Engineer: The target is the DpnD/PcfM-like C-terminal domain-containing protein from Oscillospiraceae.

Target sequence: MLSETDNVLCPECWQNQSQKKEFSINIRETLETQVAVEAENEEAALREVERRWKNGEYILDADNFQGADFWAADHPPVKQIDAQEKMNWFELFLSRMRDYSDGEVWGIGDELMCKTEAIADAMCDLLFQLYAAQGEEVVFHTGYYDPAEDARSGEEDRCTGWWYVDCD

Starting binder: SNVNFEKPETSEQVDLLLQELADAIEREAPFSEIMRIMELIKRGASIMSNEQVDRLWDLFREFLRSLRERRRR

Structure prediction before any mutation:
């Protein structure tokens, strides 16, 4: 019998523990019921139900459960907008890009490339607004990149740099 | 495909433009080509069904998402 134990975690167990990450997840449960009240008009009926609810006359519980929603705090649900609002945002994008002339904004792979800082700044503002219309707050920023700057030790042929739009 | 009309006048023409847009986004066509297709679709806004507007919006979001994907690297 006796008391000697090996308390060291095996390498496989240790690796599994270290590979998990912490996430923040929202849970929203929806409780709903209908109540009947007599009132002079609809507005008065709404006020009376709210008054009764604040006084504890209506207690919703699991019997009134209508569903639950789950989402990661970093990726909130997309805001619902109707077809006319969708078209308004689409047309706004086209109007703004038309004002900046073709050839001043490019896309290469995952990056939005802009010839000037002013265009990149305007695009950051537009993209922020478009994402906000969808219920997301994504902040974009600009940077400058010249891929040939250091590779051209004494060379006359040089790649033109560009401004890019990115988000964190 | 060679689209020769000045603006779409039928639902079927809008569907063709929506498919052309989807294909252009998938193959990462030049920005000017994507803008041309979007301008043609806009000219048909008055005849678009809500379902067609929803599809346009989804494609537009996909295009905007491609501009954002850099953050994930």
């Amino acid at each position: 019998m006796l008391s000697e134990t090996d308390n060291v975690l095996c390498p496989e167990c240790w690796q599994n523990q270290s590979q998990k990450k912490e996430f923040s997840i929202n849970i929203r449960e929806t409780l709903e019921t209908q109540v009947a009240v007599e009132a002079e008009n609809e507005e008065a009926a709404l006020r009376e139900v709210e008054r009764r609810w604040k006084n504890g006359e209506y207690i919703l519980d699991a019997d009134n459960f209508q569903g639950a929603d789950f989402w990661a705090a970093d990726h909130p649900p997309v805001k619902q907008i109707d077809a006319q609002e969708k078209m308004n945002w689409f047309e706004l994008f086209l109007s703004r890009m038309r004002d900046y002339s073709d050839g001043e904004v490019w896309g290469i792979g995952d990056e939005l490339m802009c010839k000037t800082e002013a265009i990149a700044d305007a695009m950051c503002d537009l993209l922020f607004q478009l994402y906000a219309a969808q219920g997301e707050e994504v902040v974009f920023h600009t940077g400058y990149y010249d891929p040939a700057e250091d590779a051209r030790s004494g060379e006359e042929d040089r790649c033109t740099g560009w401004w890019y739009v990115d988000c964190d | 495909s060679n689209v020769n009309f000045e603006k779409p006048e039928t639902s079927e023409q809008v569907d063709l433009l929506l498919q052309e847009l989807a294909d252009a986004i998938e193959r990462e066509a030049p920005f000017s080509e994507i803008m041309r297709i979007m301008e043609l679709i806009k000219r048909g806004a008055s005849i678009m069904s809500n379902e067609q507007v929803d599809r346009l919006w989804d494609l537009f979001r996909e295009f905007l998402r491609s501009l954002r994907e850099r953050r994930r690297r």

Analyst: All structures and binding outcomes here are predicted by computation rather than measured.

Engineer: The first candidate is E28G, in a binder loop where the glutamate grazes target G109. Is it a stronger binder or a weaker one?

Analyst: Neither; it is predicted to bind about equally, so the baseline stays. Glycine makes no lasting contact, and the glutamate probably contributes little.

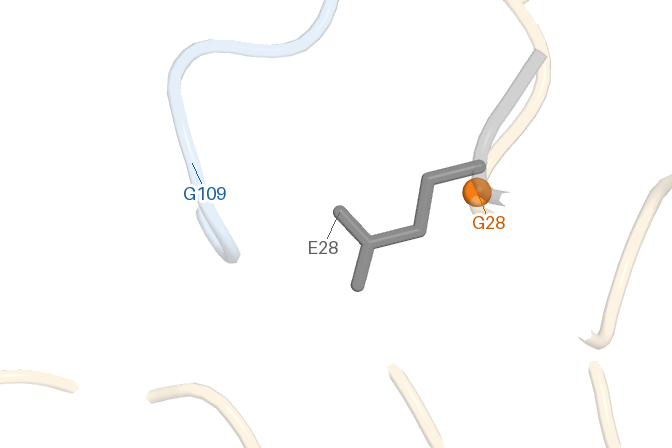
E28G beside target G109, with the old side chain gray, the new one orange and target residues blue. The close-ups each come from a single predicted structure, whose polar contacts are dashed; a bond that most other predictions lack is treated as absent in the text.

Engineer: In binder helix 3, R71 lies against target C167 and D168, hydrogen bonding to the latter's backbone. Which way does R71M shift affinity?

Analyst: Upward, in the prediction, and this becomes the baseline. Methionine settles against target D110, L112 and F140, with a backbone-to-backbone hydrogen bond to D110. A flexible, nonpolar chain seems to suit that leucine and phenylalanine.

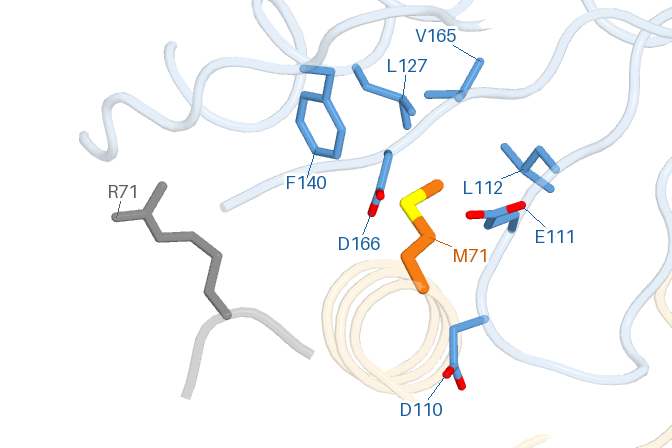
R71M near target D110, L112 and F140, with the old binder overlaid on the new pose.

Engineer: M38, in binder helix 2, rests on target F90 and L94. How does M38V change affinity?

Analyst: It is predicted to lower it sharply, and no reliable bound arrangement emerges. Valine may be too short to reach that hydrophobic surface, and its branching is less favorable in a helix.

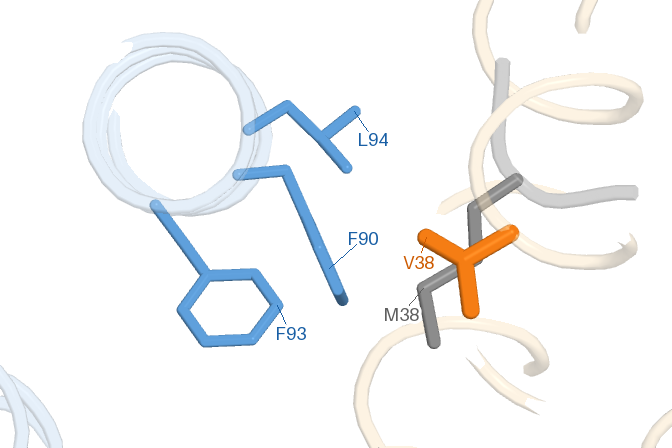
M38V with target F90, F93 and L94.

Engineer: Take D54Y with F60R, in helix 3. D54 forms a salt bridge with target K86, and F60 nestles among target F90, F93 and L130. Stronger or weaker?

Analyst: Far weaker by prediction, with no trustworthy placement of the binder. Burying a charge among hydrophobic residues is probably costly, but the salt bridge is removed too, so neither edit can be singled out.

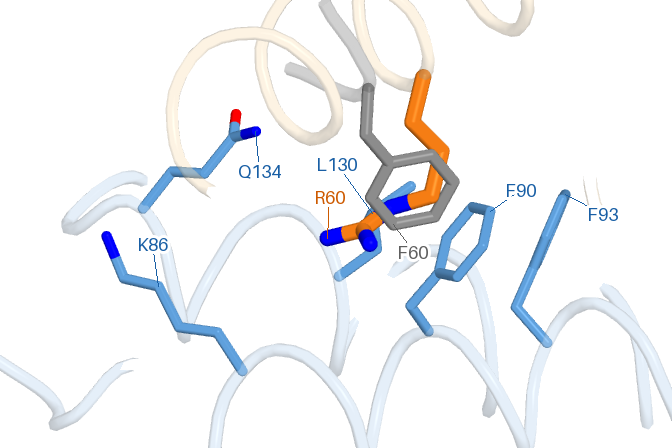
F60R near target F90, F93 and L130.

Engineer: Now M71R with R73E. Binder M71 touches target D110, L112 and F140, while R73, in the tail, forms a salt bridge with D110. Where does affinity move?

Analyst: Predicted affinity drops. Arginine 71 turns to target E111 and Y164 and hydrogen bonds to the V165 backbone, while glutamate 73 finds no steady partner. Losing both nonpolar packing and a charge pair could explain it.

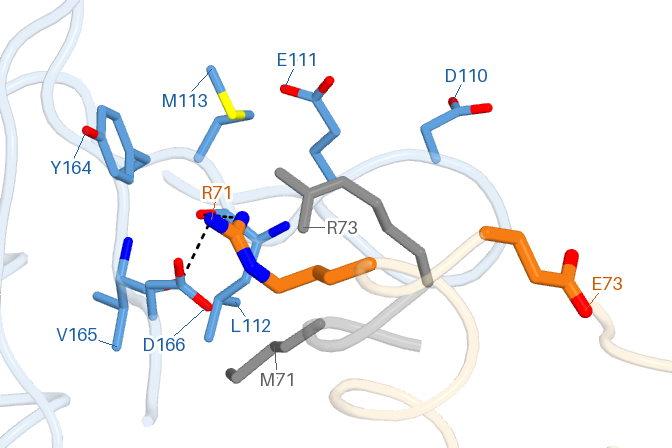
M71R and R73E near target D110, E111, Y164 and V165.

Engineer: What do F31M and L64F do together? F31, in helix 2, meets target M97 and V105. L64, in helix 3, meets target L130 and Y131, with a backbone hydrogen bond to Y131.

Analyst: They lower the computed affinity. Methionine 31 keeps only M97. Phenylalanine 64 adds target F93 and L127, but binder M71 loses its hydrogen bond to D110. The larger ring may crowd the site, though that edit isn't isolated.

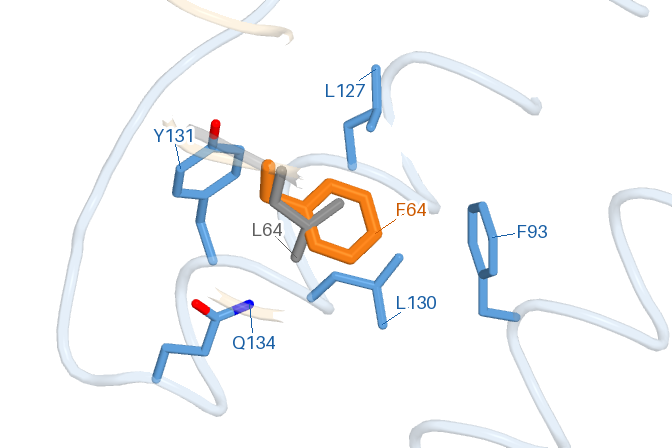
L64F among target F93, L127, L130 and Y131.

Engineer: R61, in helix 3, lies along target V78 and Q134. Is R61V stronger or weaker?

Analyst: Weaker, as modelled. Valine retains Q134 but loses V78, suggesting that arginine's reach matters.

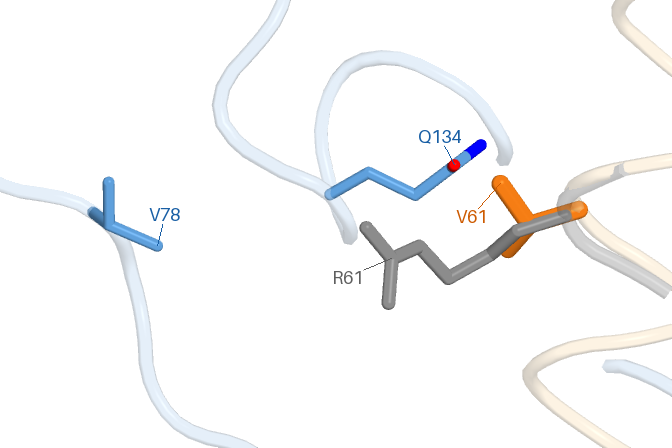
R61V with target V78 and Q134.

Engineer: Pair F31M with K42A, in helix 2. F31 contacts target M97 and V105, and K42 contacts target E91 and L94. Which way does affinity go?

Analyst: Neither way; predicted affinity holds about level, and the baseline stays. Methionine only brushes target L112, and alanine skims F90, E91 and L94. Neither original side chain seems essential, which casts more suspicion on L64F in the earlier pair.

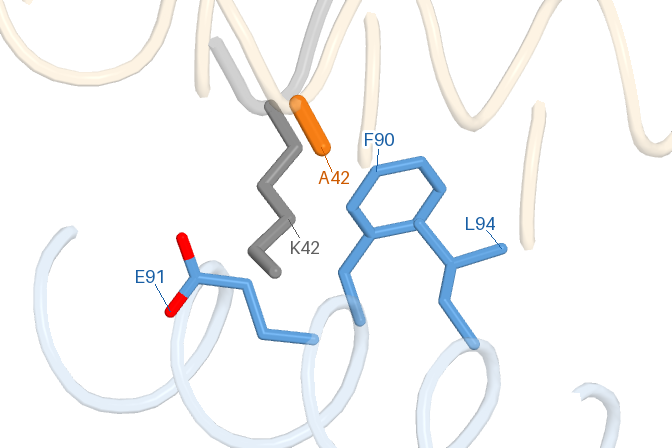
K42A near target F90, E91 and L94.

Engineer: How do E69F and M71W affect affinity? Binder E69 has no regular partner, while M71 sits against target D110, L112 and F140.

Analyst: The prediction is that they lower it. Phenylalanine 69 finds no partner either. Tryptophan reaches target L112, L127 and V165 but gives up D110 and F140, so it may be too bulky to sit as methionine does.

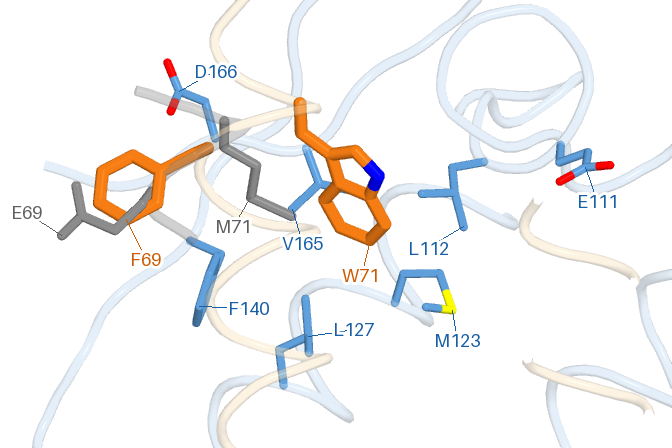
M71W and E69F, with target L112, L127, F140 and V165.

Engineer: Consider E39D with R61E. E39, in helix 2, has a salt bridge to target R98, and R61 touches target V78 and Q134. A stronger or weaker binder?

Analyst: A weaker one is predicted. Aspartate preserves the bridge, while glutamate 61 loses V78, as valine did. That points tentatively to position 61, although M71's hydrogen bond to target D110 also disappears.

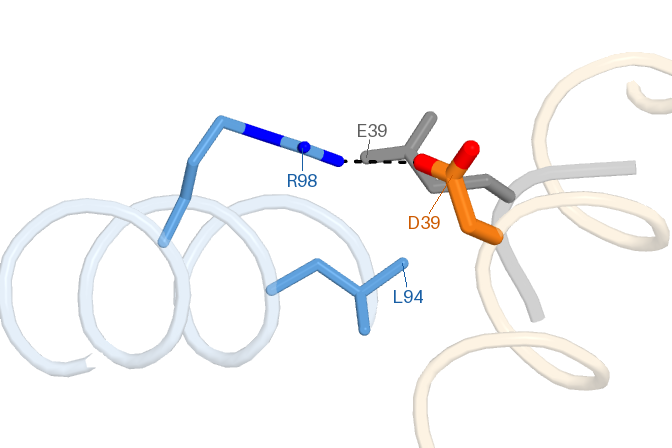
E39D with target L94 and R98.

Engineer: Predict the direction for F60L with M71E. Binder F60 contacts target F90, F93 and L130, and M71 contacts target D110, L112 and F140.

Analyst: Downward; computed affinity falls, and the binder shifts position. Leucine keeps only F93, glutamate moves to target W106, and binder R61, L64 and R68 lose contacts despite some gains elsewhere. Shrinking one hydrophobic anchor while charging another plausibly unseats the helix.

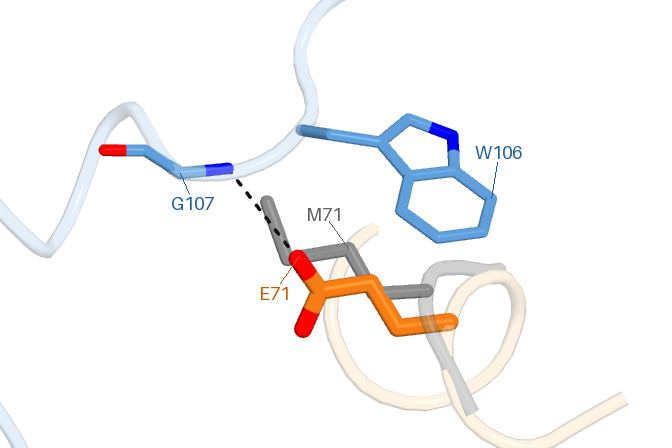
M71E near target W106 and G107, with the old binder overlaid on the new pose.

Engineer: What about E39Y with K42N? E39 pairs with target R98, and K42 lies against target E91 and L94.

Analyst: They raise predicted affinity and join R71M in the baseline. Tyrosine lies across target L94 and R98, hydrogen bonding to the R98 backbone, and asparagine meets F90 and L94. Covering this partly hydrophobic patch may be worth more than the salt bridge, but the edits share the credit.

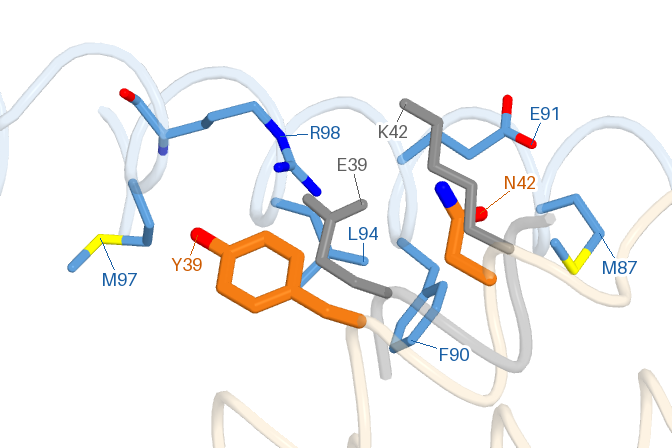
E39Y and K42N near target F90, L94 and R98.

Engineer: Take Y39E with A45R, in helix 2. Y39 covers target L94 and R98, while A45 lightly touches target M87 and E91. Stronger or weaker?

Analyst: Predicted to be weaker. Glutamate still touches L94 and regains the R98 bridge, and arginine meets M87 and bridges to E91. These charge pairs apparently fail to offset the losses, which include tyrosine's hydrogen bond and binder N50's contact with target A83.

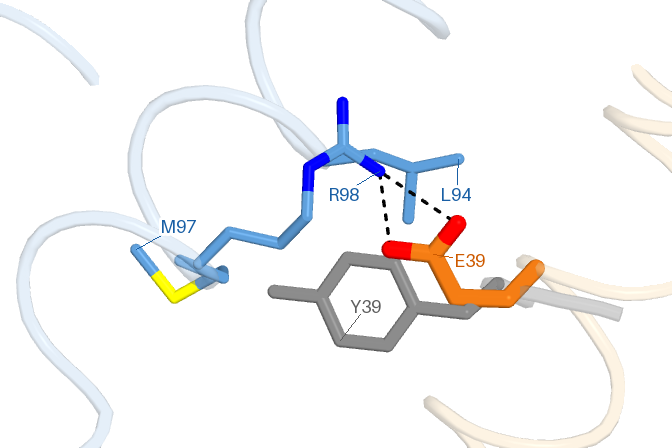
Y39E with target L94, M97 and R98.

Engineer: R65, in helix 3, just grazes target Y131. Which way does R65I move affinity?

Analyst: Downward in the model. Isoleucine grazes Y131 too, so local contacts don't explain it. Farther along, binder M71 and R73 loosen their hold on target D110.

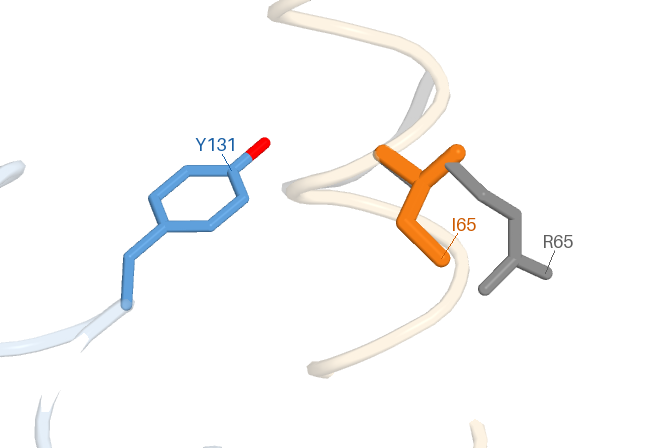
R65I beside target Y131.

Engineer: How does S32R with A45R change affinity? In helix 2, S32 has no consistent contact, and A45 skims target M87 and E91.

Analyst: It is expected to lower it. Arginine 32 only brushes target W106, while arginine 45 again bridges to E91, and contacts with target D110 weaken. Both A45R candidates fall behind, hinting that this bridge offers little, though the edit never appears alone.

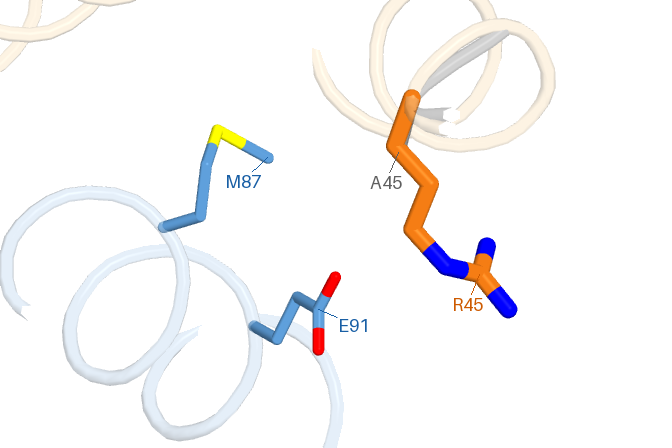
A45R with target M87 and E91.

Engineer: I25, in binder helix 1, makes no steady contact with the target. Is I25V stronger or weaker?

Analyst: Neither; predicted binding is about the same, and the baseline stays. Valine also stays clear of the target. Binder M71's hydrogen bond and R73's salt bridge to target D110 both vanish, so their loss alone probably doesn't explain the earlier declines.

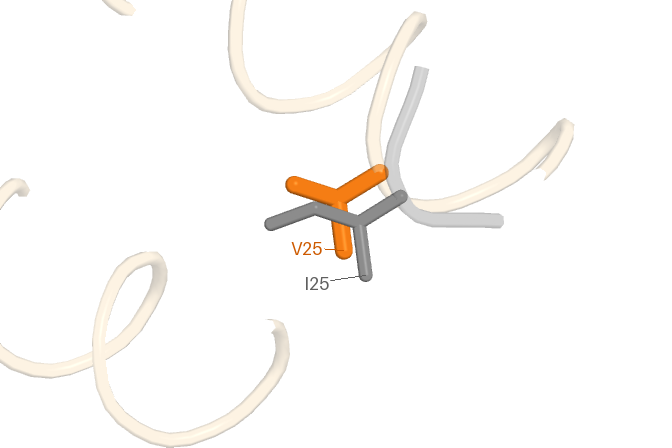
I25V, with no target residue close enough to be drawn.

Engineer: Which design comes out best overall?

Analyst: The one carrying E39Y, K42N and R71M. It is predicted to bind far better than the start, with a confidently modelled interface.

Final binder: SNVNFEKPETSEQVDLLLQELADAIEREAPFSEIMRIMYLINRGASIMSNEQVDRLWDLFREFLRSLRERMRR

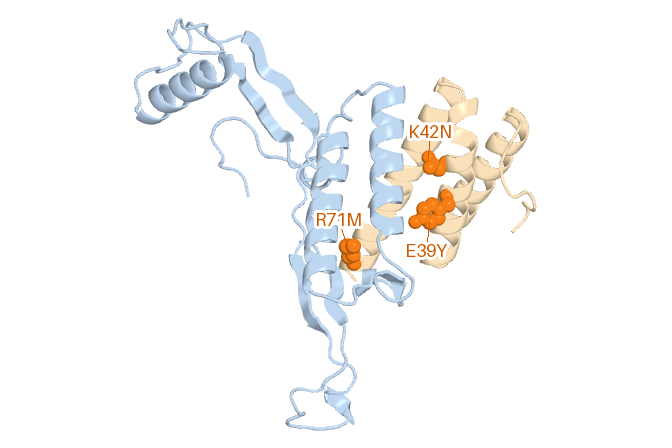
The final complex, with the target pale blue, the binder pale orange and the changed side chains as orange spheres.

Engineer: What does this target want from a binder?

Analyst: The predictions favor large hydrophobic side chains against the target's helical face: binder M38 and F60 around target F90, F93 and L130, supported by M35, V53, L56, W57, F63 and L64. They also favor a flexible methionine at binder 71 for target L112 and F140, and tyrosine 39 with asparagine 42 around target L94.

At the edges, they favor a long arginine at 61 for target V78 and Q134, and keeping R65 for reasons that remain unclear. Binder D54, R68 and R73 pair with target K86, E136 and D110, though none is tested alone.

The clearest things to avoid are shortening 38 and shortening 61. Paired edits also argue against shrinking or charging 60, enlarging 64, putting charge or great bulk at 71, and adding arginine at 45 for the sake of a salt bridge.